The target was a bacterial BFN domain-containing protein, possibly a single domain of it.

Target sequence: MSADGFTRMSLYGINLDLFSSSPIVILKVEGENRYLPIWIGQPEARAILMKLQNTEFPRPLTHDLAANLITELGGTMERVTVTELKDSTFFATISIEIGGRIVEVDSRPSDAIALAVRSGAEIFASDEVIEEAAVVFEEGMEETSEEEVVEKFKEWMNRVSPEDFK

Starting minibinder sequence: SKAEKMKIVLYRIIRLFKKYKMPEDLLKKFVKAVDAYLNGDPSAFKDIYDYSKEAADQNEKFKRHIILFLTFFLRSLQ

This is the structural model for those sequences.
Amino acid sequence: MSADGFTRMSLYGINLDLFSSSPIVILKVEGENRYLPIWIGQPEARAILMKLQNTEFPRPLTHDLAANLITELGGTMERVTVTELKDSTFFATISIEIGGRIVEVDSRPSDAIALAVRSGAEIFASDEVIEEAAVVFEEGMEETSEEEVVEKFKEWMNRVSPEDFK
Amino acid sequence: SKAEKMKIVLYRIIRLFKKYKMPEDLLKKFVKAVDAYLNGDPSAFKDIYDYSKEAADQNEKFKRHIILFLTFFLRSLQ
Repeated sequence: MSADGFTRMSLYGINLDLFSSSPIVILKVEGENRYLPIWIGQPEARAILMKLQNTEFPRPLTHDLAANLITELGGTMERVTVTELKDSTFFATISIEIGGRIVEVDSRPSDAIALAVRSGAEIFASDEVIEEAAVVFEEGMEETSEEEVVEKFKEWMNRVSPEDFK
Repeated sequence: SKAEKMKIVLYRIIRLFKKYKMPEDLLKKFVKAVDAYLNGDPSAFKDIYDYSKEAADQNEKFKRHIILFLTFFLRSLQ
């Protein structure tokens, strides 16, 4: 393992792609103004949002069950890593400690992140993914207070809830 | 002013077209639509949207940047 090749990320949020209405999870490079948007499926976006909003159901949903299975089998999720971007597809790995061993499970980033928010596992991305796909964003939009533009964009972006991803 | 703030947003998008070296004919169409919109043709907004989407469909780095830009724009107003 190269000494580092990987950088810690924080979950910045979930929004919709204005053009396709597809959900995006946004990861932030910790300590920097670089952001990694990953297009994800609607069920996984819902799962992430439900946890972020502390929405509770009487029975465990799929990602709750998966996290519970890991724990009940004696595993601890140590981290999730967005490892590769290949042909516009992001790949991830879930690292689980079981019995003194590390088991690495292939995963979509969306599922890995949904499990990370449930388990508290840290989120990482390879430096290669960050260099290829992350965007430096330092300019504010404070001077743009055009209410018409804001309202139109808000209508596209503010409808992000678990119910919008059924 | 309202018009000046809209101009700032649209000009930042023009900079993204240039940053990611989008085709010159698409950039010219986008600039023409921005000019029409800022001069009082509200129907030109659809062209602004369509050309932005066309650019995003052909360049993934442009797509990532413009979507984050618009996301932060909306968040900064809350």

All structures and binding outcomes here were predicted by computation, and none was tested experimentally.

## Mutant 1: I67F+F69M

In binder helix 4, Ile67 touched the target's Asp17 and Phe19, and Phe69 lay against the target's Phe137 and Met141. I67F+F69M seemed to leave predicted affinity lower, so the starting design remained the incumbent. No reliable pose emerged to explain the loss.

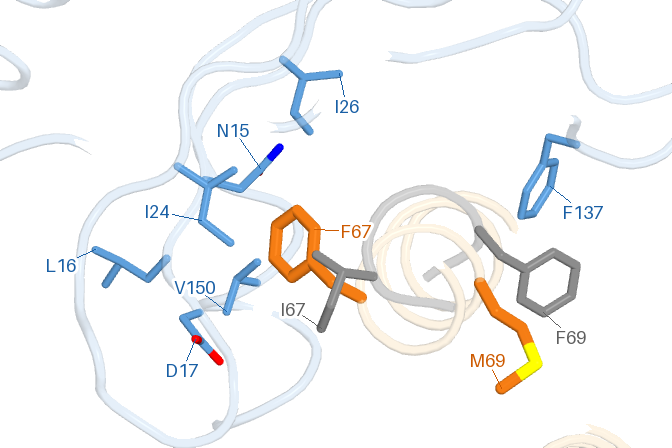
I67F+F69M near target Asp17, Ile24 and Phe137, with old side chains gray, new ones orange and target residues blue. In every panel, a dashed line is a polar contact in that particular model; the description keeps to bonds found in a majority of the models.

## Mutant 2: F69L+F72H

Binder Phe69 changed alongside Phe72, which sat among the target's Tyr12, Tyr35 and Phe137. Had F69L+F72H been adopted, the target would have been held more weakly, by prediction. The pose was uncertain, though polar histidine may have suited that aromatic patch poorly.

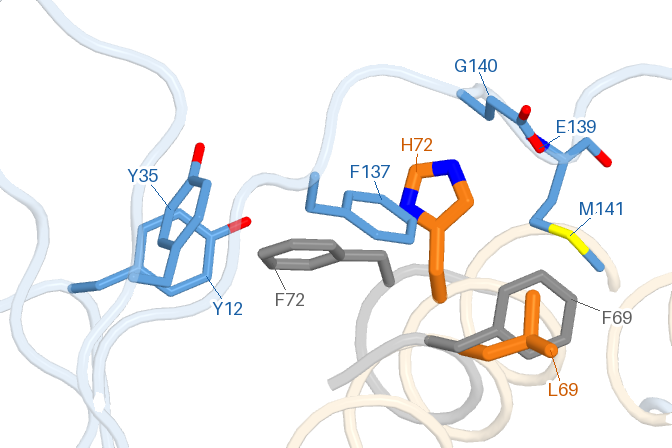
F69L+F72H laid onto the earlier pose, near target Tyr12, Tyr35 and Phe137.

## Mutant 3: K18I+L68I

Lys18, in binder helix 1, had no lasting contact, while Leu68 nestled against target Ile26, Tyr35, Pro37 and Val135. K18I+L68I was expected to bind more tightly and became the incumbent. The pose shifted, and Ile68 kept those partners while adding target Phe137. Its branching may have fitted this hydrophobic pocket better, but neither swap was tested alone.

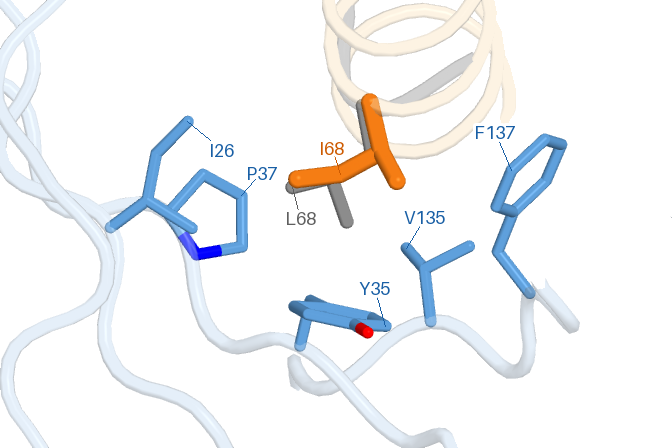
L68I, with the old binder laid onto the new pose, near target Ile26, Tyr35 and Phe137.

## Mutant 4: I67V+F69L

Binder Ile67 now touched target Asp17, Phe19 and Trp39, and Phe69 touched target Phe137. I67V+F69L was a far better predicted binder and was carried forward. Val67 met target Ile24, Pro37 and Trp39, while Leu69 kept the same partner. Smaller side chains perhaps let helix 4 settle more snugly, though their contributions could not be separated.

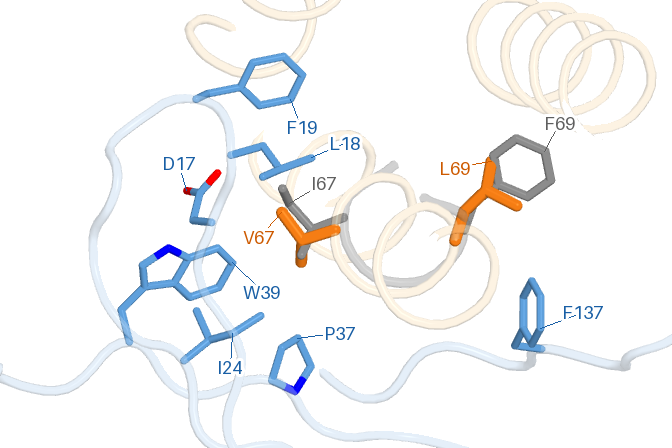
I67V+F69L near target Ile24, Pro37, Trp39 and Phe137.

## Mutant 5: Y11V+I68M

Tyr11, in binder helix 1, rested on target Val150, and Ile68 filled its hydrophobic pocket. Y11V+I68M produced looser modelled binding than the incumbent. Val11 moved to target Val149, Met68 lost target Phe137, and neighbouring Val67 lost target Ile24 and Pro37. Flexible methionine may have seated the helix less well.

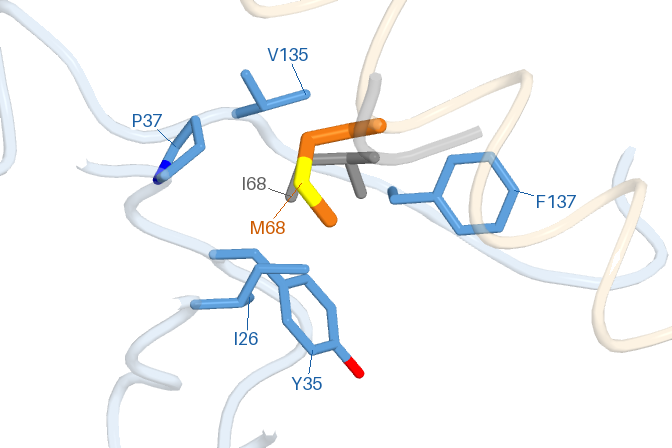
I68M among target Ile26, Tyr35, Pro37, Val135 and Phe137.

## Mutant 6: A56Y+E60Q

Ala56, in binder helix 3, touched target Phe19, and Glu60, in helix 4, hydrogen-bonded to target Ser88. A56Y+E60Q appeared to raise predicted affinity and became the incumbent. Gln60 only grazed the serine, but Tyr56 lay against target Phe19 and Asp17, hydrogen-bonding to the latter. That pairing of ring and hydroxyl offered a plausible reason, although neither swap was isolated.

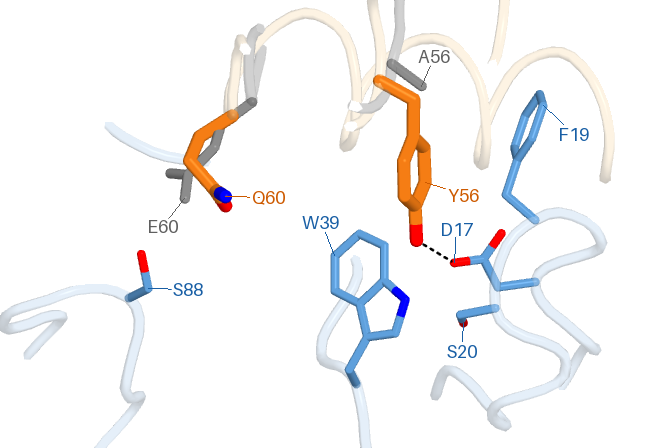
A56Y+E60Q near target Asp17, Phe19 and Ser88.

## Mutant 7: K28R+Y49H

Lys28, in binder helix 2, leaned on target Trp156, and Tyr49, in helix 3, on target Phe19. With K28R+Y49H, the target was predicted to be held about equally tightly, so the incumbent stayed. Arg28 hydrogen-bonded to the backbone of target Met157, and His49 retained the phenylalanine contact, suggesting an even trade.

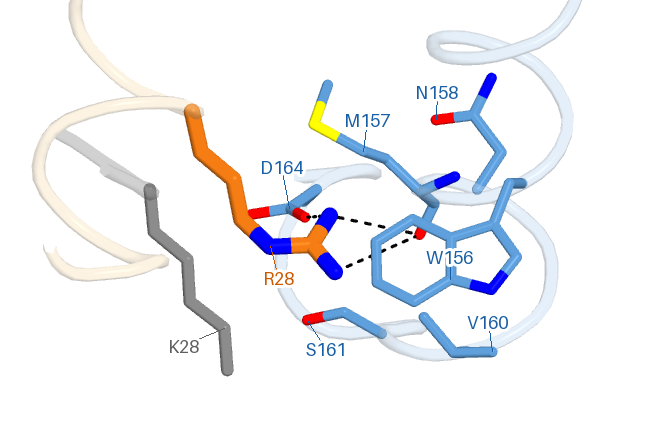
K28R near target Trp156 and Met157.

## Mutant 8: K7I+R64E

Lys7, in binder helix 1, had no steady partner, while Arg64, in helix 4, lay along target Pro37, Trp39 and Ala133. K7I+R64E was expected to bind more weakly than the incumbent. Glu64 kept those contacts and Ile7 reached target Val150 and Phe153. However, the shifted pose put binder Glu4 near target Glu146 and Glu147, where repulsion may have outweighed the added packing.

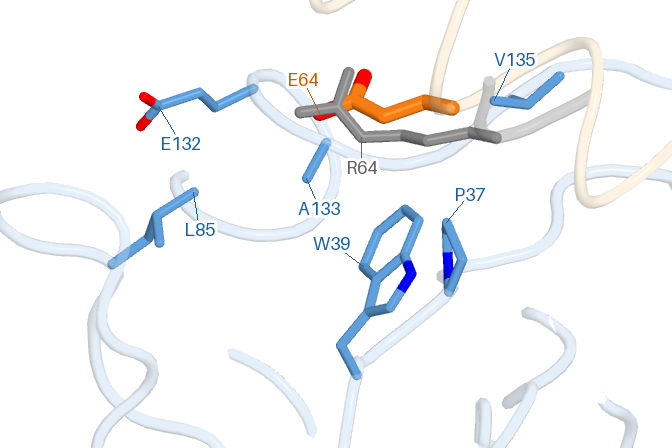
R64E near target Pro37, Trp39, Glu132 and Ala133.

## Mutant 9: V31I+Y56I

Val31, in binder helix 2, touched target Phe153, while Tyr56 engaged target Asp17 and Phe19. V31I+Y56I was computed to be a far worse binder than the incumbent. Ile31 added target Lys154 and Met157, but Ile56 kept only target Phe19. Losing the hydrogen bond to the aspartate probably cost more than the new contacts returned.

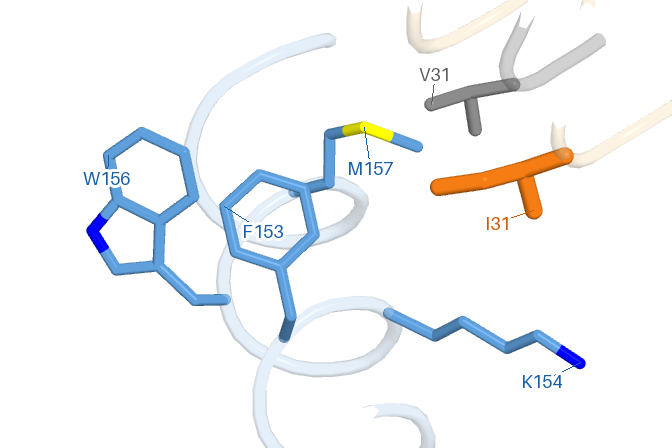
V31I near target Phe153, Lys154 and Met157.

## Mutant 10: Y56A+F72I

Binder Tyr56 was swapped together with Phe72, which now touched target Tyr12, Tyr35, Phe137 and Glu139. Y56A+F72I produced far looser predicted binding. Ala56 lost target Asp17, Ile72 lost target Glu139, and binder Thr71 no longer hydrogen-bonded to target Asn15. Removing both rings likely loosened two separate patches.

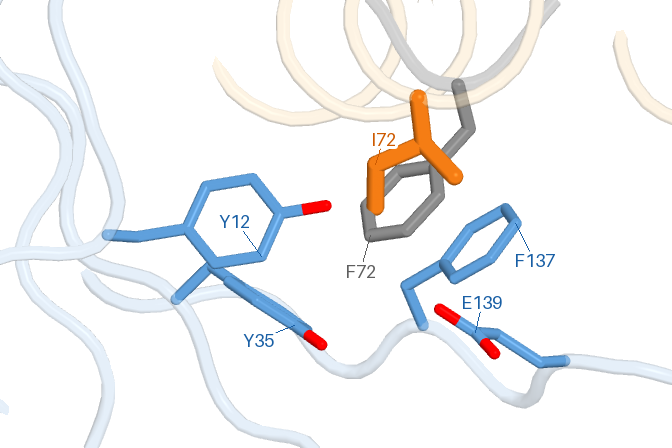
F72I among target Tyr12, Tyr35, Phe137 and Glu139.

## Mutant 11: R12K+F72D

Arg12, in binder helix 1, shared target Phe137 with binder Phe72. R12K+F72D seemed to leave computed affinity below the incumbent's. Both new residues hydrogen-bonded to the backbone of target Gly140, but Asp72 lost target Tyr12 and Tyr35, and binder Thr71 again lost its hydrogen bond. A small, charged group was presumably a poor partner for aromatic rings.

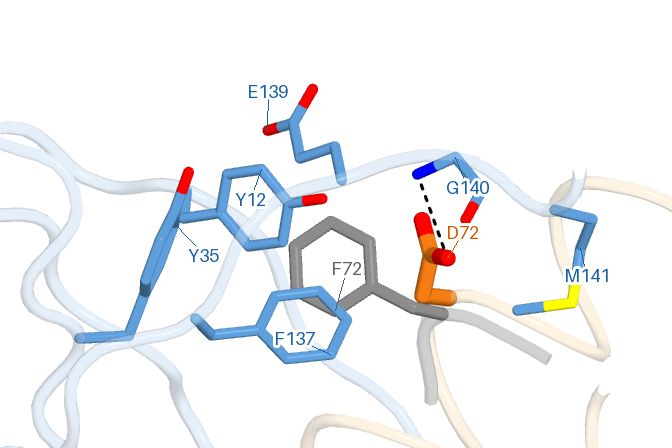
F72D near target Tyr12, Tyr35, Phe137 and Gly140.

## Mutant 12: Y49V+L70Q

Binder Tyr49 and Leu70, on helices 3 and 4, both touched target Phe19. Adopting Y49V+L70Q would have left the modelled grip about the same, and the incumbent was retained. Val49 scarcely reached that ring, while Gln70 hydrogen-bonded to the backbone of target Leu18 and binder Arg75 to target Tyr12. These bonds may have offset the lost packing.

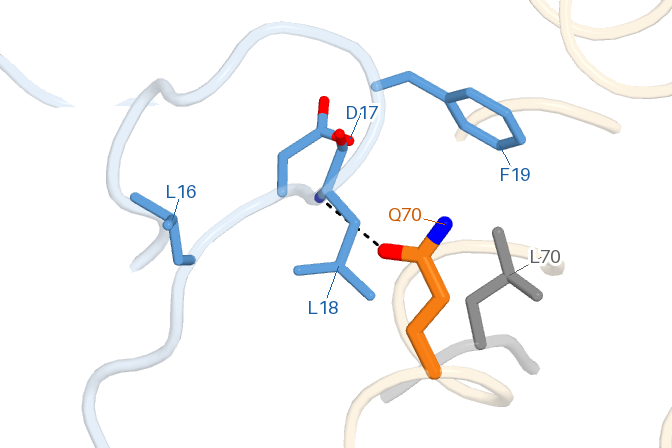
L70Q near target Leu18 and Phe19.

## Mutant 13: D50N+Y56S

In binder helix 3, Asp50 made no consistent contact, whereas Tyr56 spanned target Asp17 and Phe19. D50N+Y56S was expected to bind more weakly than the incumbent. Asn50 remained unengaged, and Ser56 touched only the phenylalanine. Serine offered a hydroxyl but was apparently too short to deliver it to the aspartate.

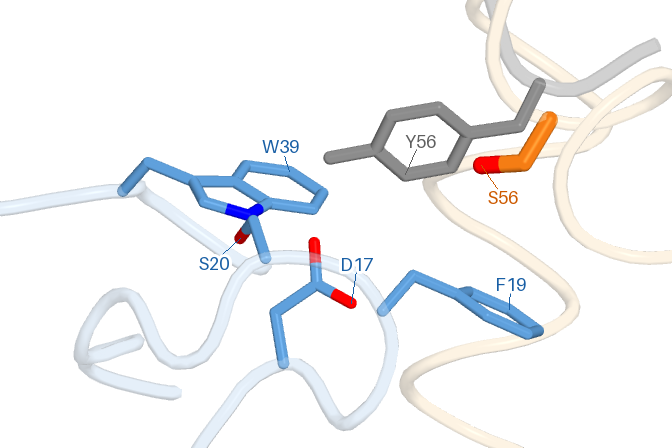
Y56S near target Asp17 and Phe19.

## Mutant 14: K63F+T71H

In binder helix 4, Lys63 lay on target Trp39, while Thr71 hydrogen-bonded to target Asn15 and touched target Ile26. K63F+T71H was a far worse predicted binder than the incumbent. Phe63 kept the tryptophan contact, but His71 lost the asparagine. The pose shifted, breaking the bond from binder Tyr56 to target Asp17. Added bulk at either site may have displaced the binder.

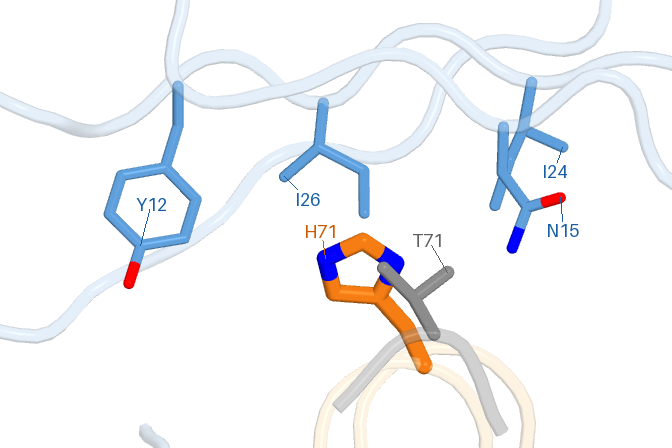
T71H near target Asn15 and Ile26.

## Mutant 15: V31M+Y56E

Binder Val31 rested on target Phe153, and Tyr56 held target Asp17 and Phe19. V31M+Y56E produced far looser modelled binding. In a shifted pose, Met31 added target Trp156, while Glu56 placed a negative charge beside target Asp17, probably replacing a hydrogen bond with repulsion.

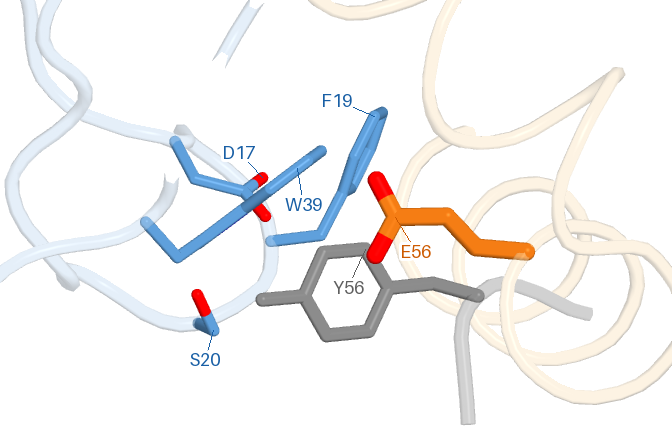
Y56E near target Asp17 and Phe19.

## Mutant 16: R12L+F72W

Binder Arg12 touched target Phe137, and Phe72 occupied the target's aromatic patch. R12L+F72W appeared to lower predicted affinity. The pose moved, with Leu12 meeting target Met141 and Trp72 touching target Phe137 and Glu142 but neither tyrosine. Tryptophan may have been too large for the space phenylalanine filled.

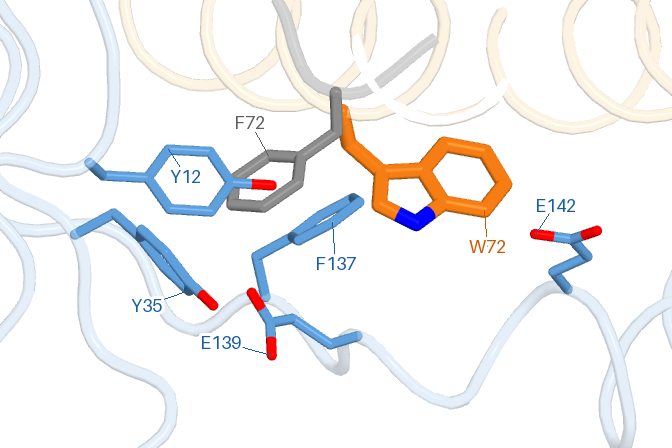
F72W near target Tyr12, Tyr35, Phe137 and Glu142.

## The final design and the target's preferences

The best design was mutant 6, carrying K18I+A56Y+E60Q+I67V+L68I+F69L. It was predicted to bind far better than the start, with a confidently modelled interface.

Final sequence: SKAEKMKIVLYRIIRLFIKYKMPEDLLKKFVKAVDAYLNGDPSAFKDIYDYSKEAYDQNQKFKRHIVILLTFFLRSLQ

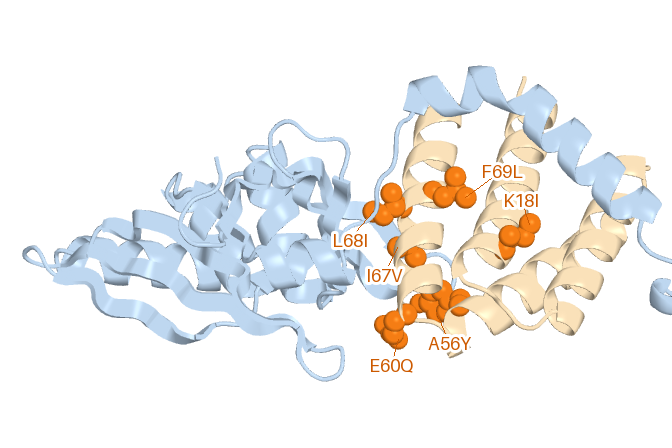
The final complex, with the target pale blue, the binder pale orange and side chains differing from the start as orange spheres.

Because swaps came in pairs, preferences at single positions remained inferences. The predictions favored an interface carried by binder helix 4, with compact hydrophobic residues at its centre: Val67 against target Ile24, Pro37 and Trp39, and Ile68 and Leu69 reaching target Phe137. They also favored small, hydrogen-bonding Thr71 beside target Asn15, and Phe72 among the target's aromatic rings. On helix 3, they favored Tyr56, long enough to bond to target Asp17 while covering target Phe19.

Binder positions 28, 49 and 70 tolerated the swaps tried. The predictions argued against short, aliphatic or acidic residues at 56, methionine at 68, a bulky ring at 71, and polar, aliphatic or larger replacements at 72. They also suggested keeping the binder's acidic side chains away from the target's own.